# Mutating an antibody Fv against hydroxymethylbilane synthase

The target was hydroxymethylbilane synthase from Pentapetalae, possibly a single domain of it: MNYGKLPSFINHEETRLAIACERAFLEKLNGSCRTPIAGYACKDKDGNCMFKGLVASPDGTRVLETSRKGSYDFEDMVSMGRDAGEKLLSRAGPGFFDS

The starting Fv, numbered sequentially along each chain, was: VH: EVQLLESGGGLVQPGGSLRLSCAASGFTFDKYTMSWVRQAPGKGLEWVSAIRTDTGRTYYADSVKGRFTISRDNSKNTLYLQMNSLRAEDTAVYYCAKTDFGPDDNYFWGQGTLVTVSS VL: DIQMTQSPSSLSASVGDRVTITCRASQSIVDDLNWYQQKPGKAPKLLIYAVSNLQSGVPSRFSGSGSGTDFTLTISSLQPEDFATYYCQQDFTYIQTFGQGTKVEIK

Predicted structure:
């Protein structure tokens, strides 16, 4: 049983790409304010990237979420994270980040 | 003002091909995902295809996969749909749409161009 | 793909009636739900984006609610110009599927 060990090159590369996607999302939103922000990228059953992102208002009363699906490669995943961040900023509008 | 002007529709035989064009103006075309949506006579709206701006990644409905190709030319602010191996069920009005980001994602649709596939 | 199911497929109501149309998603789409109005021979018109936000120029008698999988469009006092077909659409993913439509007829 292969518990506790990951296939080194596949899991490391998948993790590096997932982090790149998640960082692109966070970087798009971090210039706004200090609020709860989370992103999660994973590979789906067809080998594509599924990204889910969320941001909460500072008082926690509103949560915005979205997803994006794209290819599991560096360029597409960075673009997808940025895309998701831009979508949530647009939906947030004025006042969302005020405390 | 935002404008989307579709062209290239017409009458075609089954198995034939058509290329639809959509000329865009009044917004920064290369920042937005663009889509094609169709509506068969007397039927509902059916999403057909989309193309992302930065990577050019494309997405297709299962009903058109392998037969239709979406593309864009950002230097000409133009969206395309190459339709091959056309079938009678592809008969529809085809709308070009700007369908990305916030309140403007689905804000603007063209007036549509009619494609009729009949023998 | 995320399937969108509207109910009812058609309805008839009188001017002044409160009309409610529902839309159900096959999985959670959080708040990524838009509503369109389409009149015969015209392109669809965006009414509501992100569940409850009225598009500019849309009368305040239109409202939207819901989250997750169950969503509602309400017309609080139906007017003669509201005779149309209404569609929901999810934009949670790049594959942006539509409901099958609800035709609203004035009695």
């Amino acid at each position: 049983m292969n518990y506790g060990k990951l296939p080194s090159f596949i899991n490391h590369e998948e993790t590096r790409l997932a982090i790149a996607c998640e960082r692109a999302f966070l970087e798009k939103l971090n210039g706004s304010c200090r609020t709860p922000i989370a992103g999660y990228a994973c590979k789906d059953k067809d080998g594509n990237c599924m990204f889910k992102g969320l941001v909460a208002s500072p008082d926690g009363t509103r949560v915005l979420e979205t997803s994006r699906k794209g290819s599991y490669d560096f360029e597409d995943m960075v673009s997808m994270g940025r895309d998701a961040g831009e979508k949530l900023l647009s939906r947030a509008g004025p006042g969302f980040f005020d405390s | 003002e935002v404008q989307l002007l579709e062209s290239g529709g017409g009458l075609v035989q089954p198995g034939g091909s058509l290329r639809l064009s959509c000329a865009a103006s009044g917004f920064t075309f290369d920042k937005y995902t663009m889509s094609w949506v169709r509506q068969a006579p007397g039927k509902g709206l059916e999403w057909v295809s989309a193309i992302r701006t930065d990577t050019g990644r494309t997405y297709y409905a299962d009903s058109v996969k392998g037969r239709f190709t979406i593309s864009r030319d950002n230097s000409k602010n133009t969206l395309y749909l190459q339709m091959n191996s056309l079938r009678a069920e592809d008969t529809a009005v085809y709308y070009c749409a700007k369908t990305d980001f916030g309140p403007d994602d689905n804000y603007f649709w063209g007036q549509g161009t009619l494609v009729t596939v009949s023998s | 793909d995320i399937q969108m199911t509207q109910s009812p497929s058609s309805l008839s109501a009188s001017v002044g009636d409160r009309v409610t149309i529902t839309c159900r998603a096959s999985q959670s789409i959080v708040d990524d739900l838009n509503w369109y109005q389409q009149k015969p021979g015209k392109a669809p018109k965006l009414l509501i984006y992100a569940v409850s936000n009225l598009q500019s120029g849309v009368p305040s008698r239109f409202s939207g609610s819901g989250s997750g999988t169950d969503f509602t469009l309400t017309i609080s006092s139906l007017q003669p110009e509201d005779f149309a077909t209404y569609y929901c659409q999810q934009d949670f993913t790049y594959i942006q599927t539509f409901g099958q439509g609800t035709k609203v007829e004035i009695k």

Every structure and every effect on binding described here came from computation, not experiment.

## Round 1: light F92R, T93P and Y94W

In CDR-L3, light F92 rested against target T66 and S67, light T93 had no stable contact, and light Y94 touched target R68 and hydrogen-bonded to target D83. With all three mutations engineered in, the Fv was predicted to be a looser partner. It could not be placed confidently on the target, so no single mutation could be blamed. The starting design remained the parent, the best design so far.

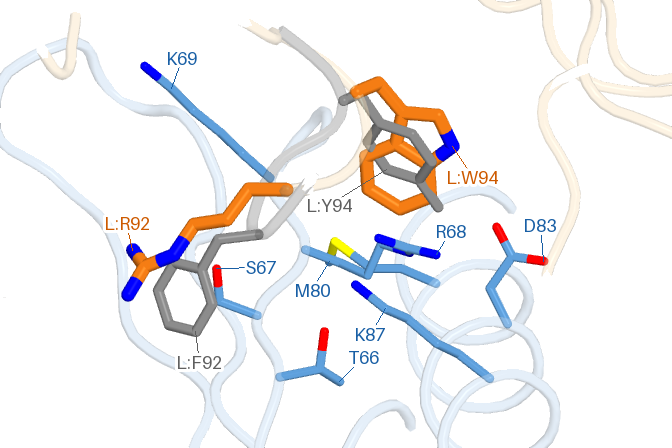
Light Y94W and F92R are overlaid on the parent's pose near target T66, S67, R68 and D83, with old side chains gray, new ones orange and target residues blue. The close-ups each come from a single predicted structure, whose polar contacts are dashed; some don't hold up in repeat predictions, and the text doesn't count them.

## Round 2: heavy F101Y, light D31G and D32Y

Heavy F101 lay against target K87, and light D31 grazed target V63 and R91. Light D32 hydrogen-bonded to target T66 and formed salt bridges with target K87 and R91. Taken together, the mutations appeared to disfavor predicted binding and were dropped. No reliable pose emerged to explain why.

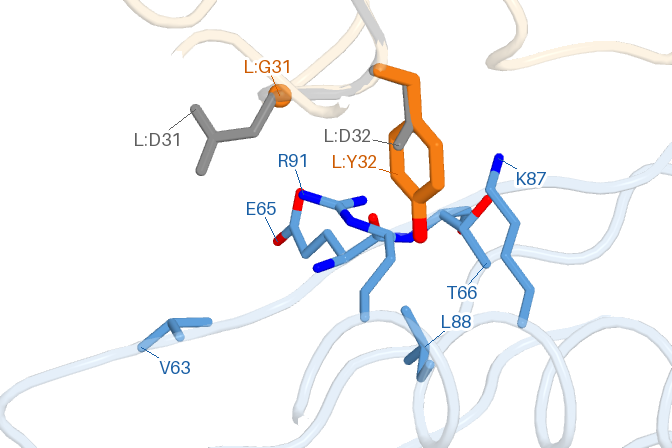
Light D32Y and D31G are overlaid on the parent's pose near target V63, T66, K87 and R91.

## Round 3: light D32W

Light D32, the CDR-L1 partner of target T66, K87 and R91, was next mutated alone. In the model, D32W seemed to help binding greatly, and the variant became the parent.

The tryptophan kept a hydrogen bond to target T66, added one to the target S67 backbone, and packed against target R68, D83, A84 and K87. The pose shifted: among other changes, heavy Y59 engaged target D76 while heavy R52 lost its salt bridge there. A neutral hydrogen-bond donor probably suited this site, close to target D83, better than an acid did.

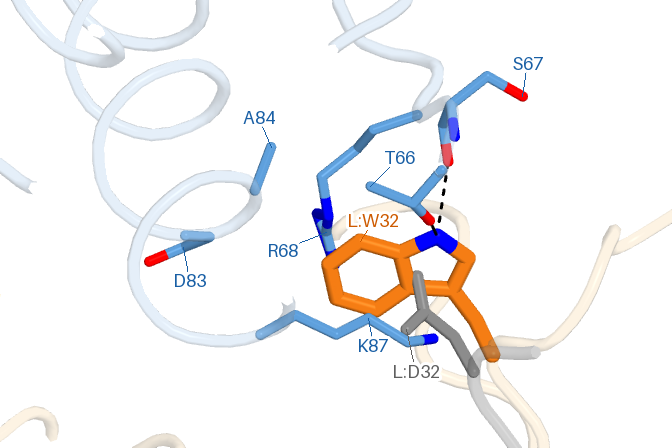
Light D32W is shown among target T66, S67, R68, D83, A84 and K87, with the old binder overlaid on the new pose.

## Round 4: heavy G102W, light Y49H and N53T

Heavy G102 in CDR-H3 and light Y49 in the framework only brushed target S90, while light N53 in CDR-L2 had no lasting contact. With these mutations built in, the Fv was predicted to be a tighter partner, and all three were carried forward.

Heavy W102 lay against target K28 and E86, the two light positions gained nothing, and light Y94 lost a hydrogen bond to target R68. The added ring surface was a plausible cause of the improvement, but it was never tested alone.

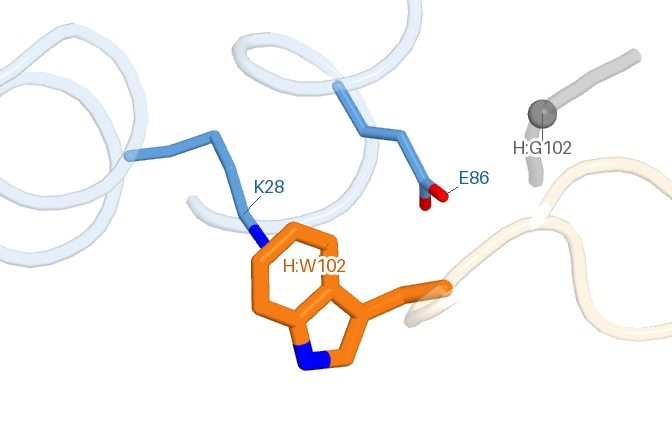
Heavy G102W is shown beside target K28 and E86, with the old binder overlaid on the new pose.

## Round 5: heavy R57Q and F101L, light Y94S

Heavy R57 formed salt bridges with target D73 and D76, and heavy F101 touched target E86. Light Y94 now nestled among target R68, D76, S79, M80 and D83. As a set, the mutations appeared to disfavor computed binding strongly, and the parent stood. No dependable pose was found, though removing a paired charge and two rings probably stripped away several supports at once.

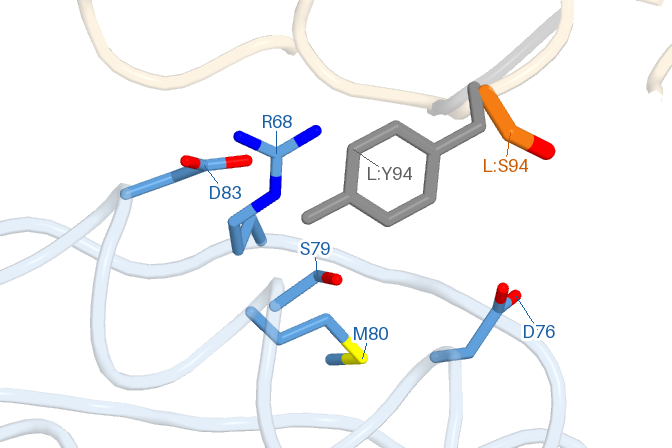
Light Y94S is overlaid on the parent's pose among target R68, D76, S79, M80 and D83.

## Round 6: light D31Q

In the parent, light D31 hydrogen-bonded to target T66 and paired with target K87 and R91. D31Q seemed to hurt predicted binding and was discarded. The glutamine only skimmed those residues and target E65, suggesting that this basic patch preferred a short, negatively charged side chain.

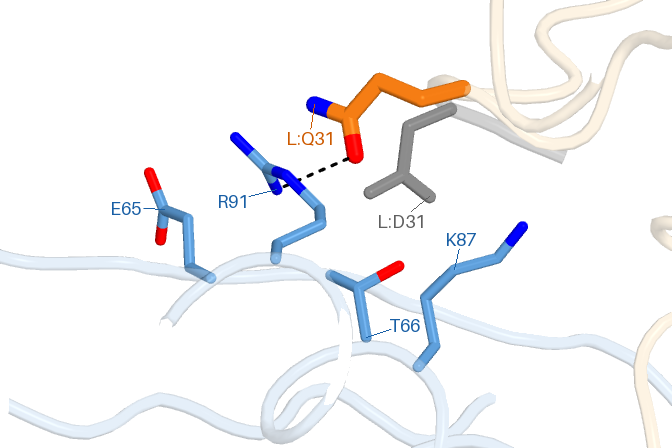
Light D31Q is shown with target E65, T66, K87 and R91.

## Round 7: heavy Y59S

Heavy Y59 in CDR-H2 leaned on target D76 and hydrogen-bonded to it. With Y59S introduced, the Fv was modelled as a much looser partner, so the tyrosine stayed.

Serine, presumably too short to reach, made no stable contact. Other contacts rearranged too, with heavy R52 trading its salt bridge to target D83 for one to target D76.

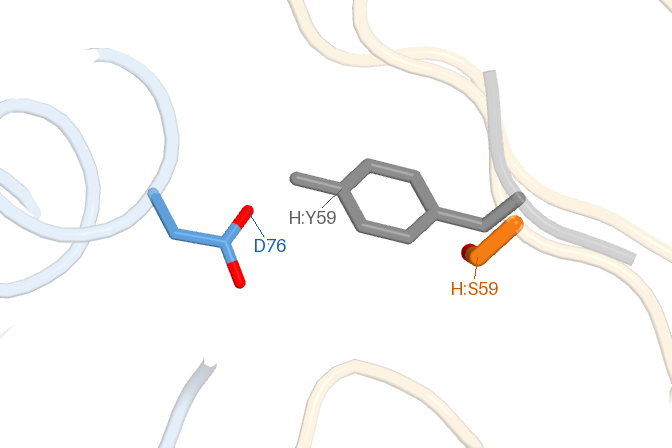
Heavy Y59S is shown beside target D76.

## Round 8: heavy F101L, light F92L and Y94M

Heavy F101 touched target E86, light F92 lay along target S67, R68 and K69, and light Y94 filled its site between target R68 and M80. Taken as a group, the mutations appeared to disfavor modelled binding and were not kept.

Heavy L101 lost contact, light L92 gave up target S67 and a backbone hydrogen bond to target K69, and light M94 retained only target S79 and M80. Aliphatic chains apparently covered less of the target than the rings had, although their separate costs were unknown.

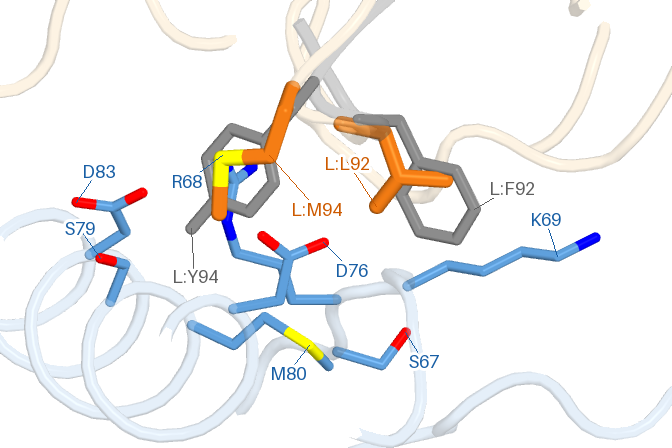
Light Y94M and F92L are shown with target S67, R68, K69, S79 and M80.

## Round 9: heavy Y59V

Heavy Y59, the partner of target D76, was next changed to valine. By the calculation, Y59V seemed to hurt binding severely, and the parent was retained.

Valine made no lasting contact, and light Y94 lost its hold on target S79. Since neither a small polar residue nor a small hydrophobic one served, the position probably needed tyrosine's reach, perhaps with its hydroxyl.

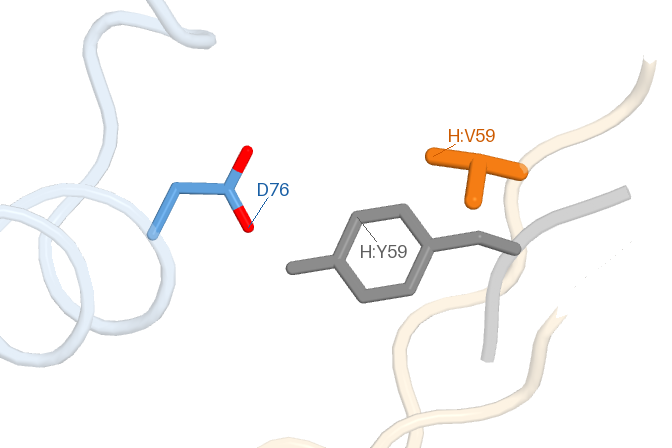
Heavy Y59V is shown beside target D76.

## Round 10: light Y94G

Besides its packing, light Y94 hydrogen-bonded to target D83 and to the backbone of target S79 and M80. Taken on its own, Y94G appeared to disfavor predicted binding strongly and was rejected. Glycine merely grazed target R68, probably leaving the site empty and the loop more flexible.

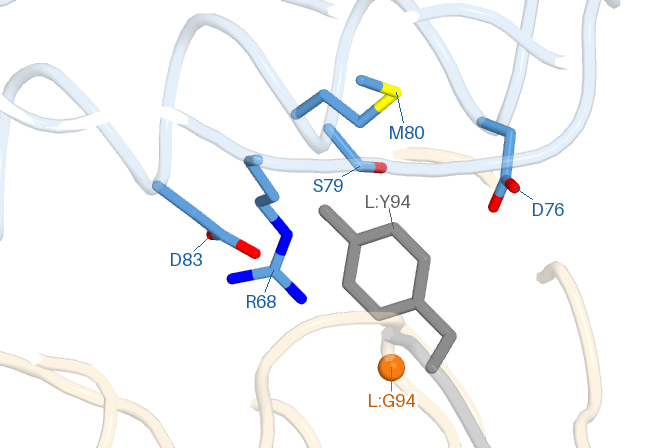
Light Y94G is shown among target R68, D76, S79, M80 and D83.

## Round 11: light W32L, H49L and F92Q

Light W32 spanned the target strand at T66 and the target helix at K87, light H49 brushed target S90, and light F92 followed target S67 to K69. Carrying all three mutations, the Fv was expected to be a looser partner, and the parent stood.

The variant adopted a different pose, in which light L32 scarcely reached target S67, light L49 had no stable contact, and light Q92 hydrogen-bonded to target S67. Lost contact along the strand was a likely cause, but it could not be assigned to one mutation.

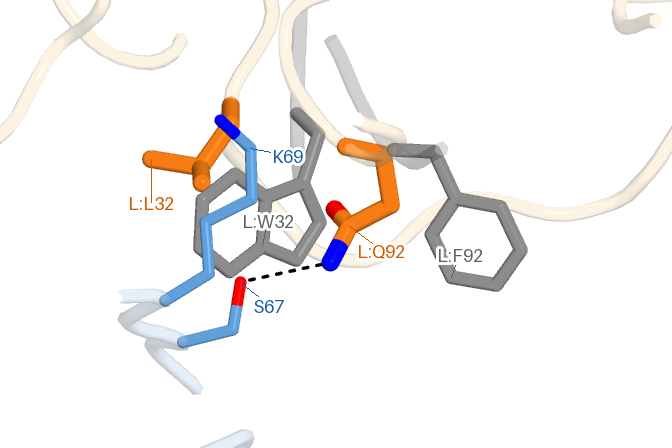
Light W32L and F92Q are shown near target S67 and K69, with the old binder overlaid on the new pose.

## Round 12: light Y94D

The ring of light Y94 touched both basic target R68 and acidic target D76 and D83. Y94D seemed to hurt computed binding badly and was dropped. The aspartate formed a salt bridge with target R68 but sat close to both acids. Repulsion and lost packing probably outweighed the new ion pair.

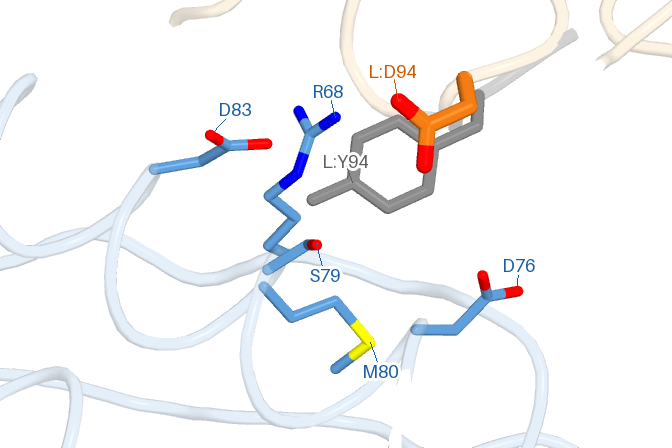
Light Y94D is shown among target R68, D76, S79, M80 and D83.

## Round 13: light V30S

Light V30 in CDR-L1 made only glancing contact with target T66 and S67. By itself, V30S appeared to favor predicted binding, and the variant became the parent.

Serine packed against target S67 and hydrogen-bonded to its backbone. Neighboring light D31 gained packing against target R91 but lost its salt bridge to target K87. A small hydroxyl side chain likely matched the exposed strand backbone better than valine's methyl groups.

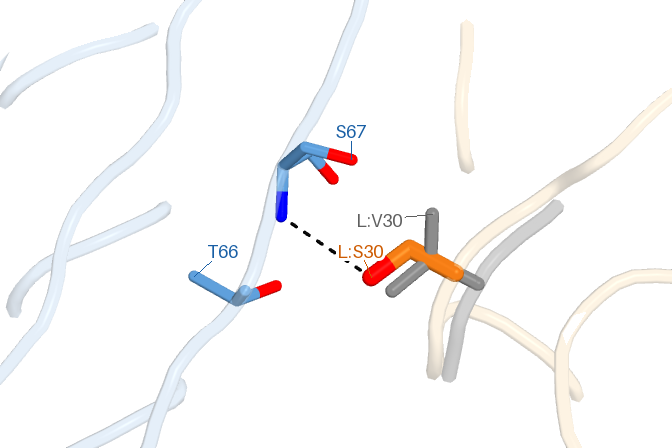
Light V30S is shown beside target T66 and S67.

## Round 14: light W32Q, F92E and Y94Q

Light W32, F92 and Y94 all packed around target R68, and each made hydrogen bonds to the target. With polar residues engineered in at all three positions, the Fv was predicted to be a far looser partner and was set aside. It had no trustworthy pose, but the combined loss of aromatic surface was a reasonable explanation.

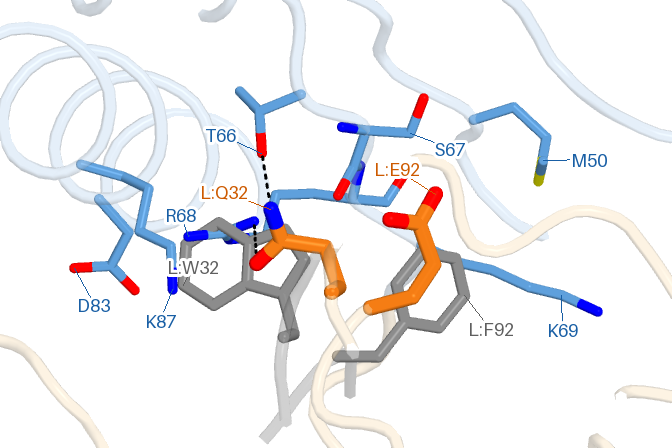
Light W32Q and F92E are shown with target T66, S67, R68, K69, D83 and K87.

## Round 15: light W32N

Light W32 hydrogen-bonded to target T66 and S67 and lay against target R68, D83, A84 and K87. In the model, W32N seemed roughly binding-neutral, and the parent kept its tryptophan.

Asparagine lost the packing but preserved the bond to the target S67 backbone and added one to target K87. The gain in round 3 may therefore have owed less to bulk than to making this backbone bond and removing the charge.

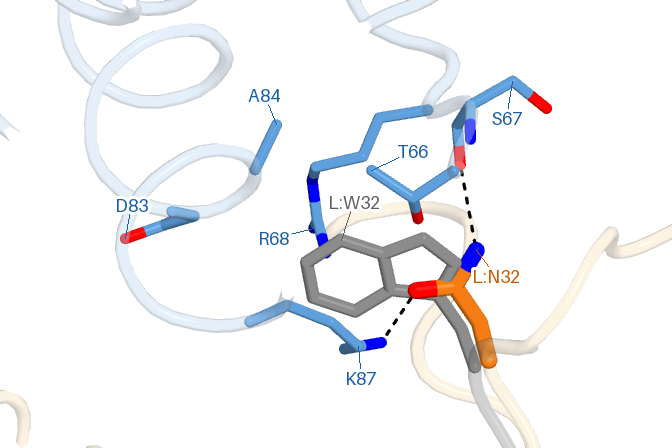
Light W32N is shown among target T66, S67, R68, D83, A84 and K87.

## Round 16: light Y94F

Light Y94 packed against target R68, D76, S79 and M80, with hydrogen bonds to target S79, M80 and D83. Taken alone, Y94F appeared about neutral for predicted binding, and the tyrosine was retained.

Phenylalanine lost the hydrogen bonds but kept the packing and also touched target G70. The ring, more than the hydroxyl, thus seemed to be what mattered.

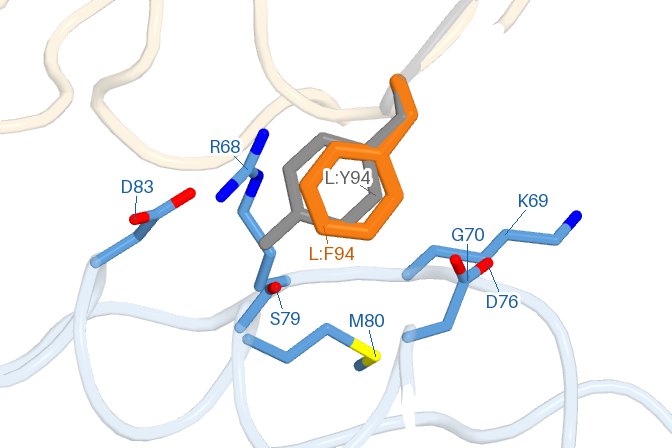
Light Y94F is shown among target R68, G70, D76, S79, M80 and D83.

## Round 17: heavy Y107Q

Heavy Y107 in CDR-H3 had no persistent contact with the target. With Y107Q introduced, the Fv was modelled as an essentially unchanged partner, and the parent stood. Glutamine also stayed clear of the target, which probably explained the tolerance, although light H49 gained a hydrogen bond to target S90.

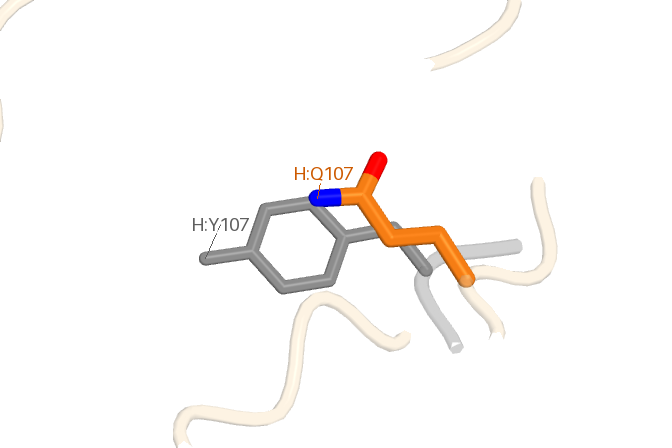
Heavy Y107Q is shown with no target residue near enough to be drawn.

## Round 18: light Y94S

Light Y94, seated against target R68, D76, S79 and M80, was changed to serine alone. Y94S seemed to hurt predicted binding and was not adopted.

Serine only brushed target R68 and D76, again suggesting a need for the ring. The loss was smaller than in round 5, so the heavy-chain mutations there may have added to the damage, though the parents differed.

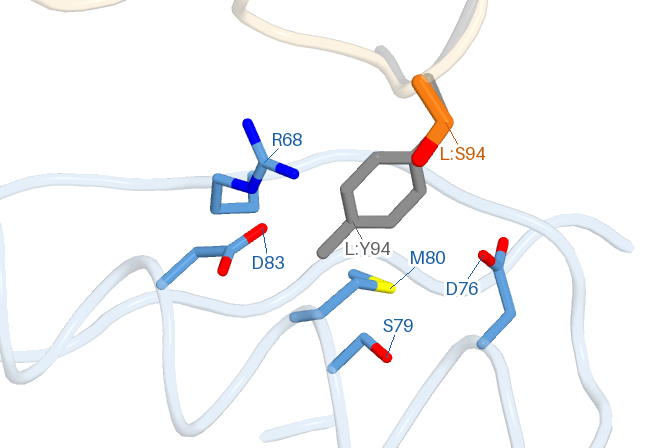
Light Y94S is shown among target R68, D76, S79, M80 and D83.

## The resulting design and the target's preferences

The best design, reached in round 13, combined heavy G102W with light V30S, D32W, Y49H and N53T, and was predicted to bind far better than the start.

Its sequence was: VH: EVQLLESGGGLVQPGGSLRLSCAASGFTFDKYTMSWVRQAPGKGLEWVSAIRTDTGRTYYADSVKGRFTISRDNSKNTLYLQMNSLRAEDTAVYYCAKTDFWPDDNYFWGQGTLVTVSS VL: DIQMTQSPSSLSASVGDRVTITCRASQSISDWLNWYQQKPGKAPKLLIHAVSTLQSGVPSRFSGSGSGTDFTLTISSLQPEDFATYYCQQDFTYIQTFGQGTKVEIK

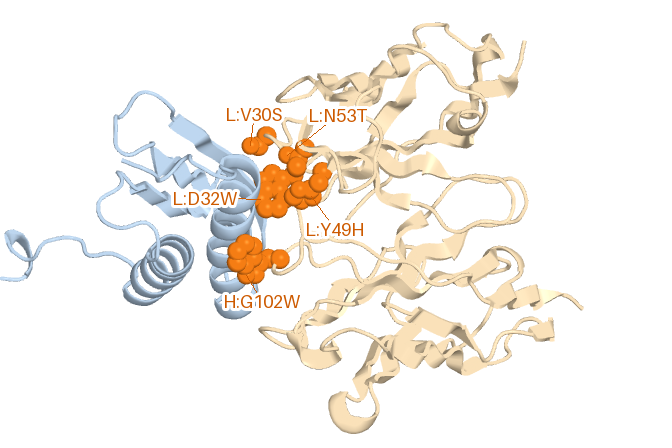
The final complex is shown with the target pale blue, the binder pale orange and the side chains that differ from the start as orange spheres.

The predictions favored a light chain that held the target strand from T66 to K69 and the adjacent helix. Light 30 did better with a small hydrogen-bonding residue, and light 31 with an acid near target K87 and R91. Light 32 suited a neutral side chain that bonded to the target S67 backbone, either tryptophan or asparagine. Light 94 called for tyrosine or phenylalanine against target R68, S79 and M80.

On the heavy chain, the predictions strongly favored Y59 reaching target D76. Heavy R52, D54 and R57 paired with target D83, R82 and D73/D76, respectively, while heavy F101, heavy W102 and light F92 supplied aromatic packing, although none of these six was tested alone.

The changes to avoid, by the same predictions, were small residues at heavy 59 or light 94, an acid at light 32 or 94, loss of the acid at light 31, and replacement of several contacting aromatic residues at once.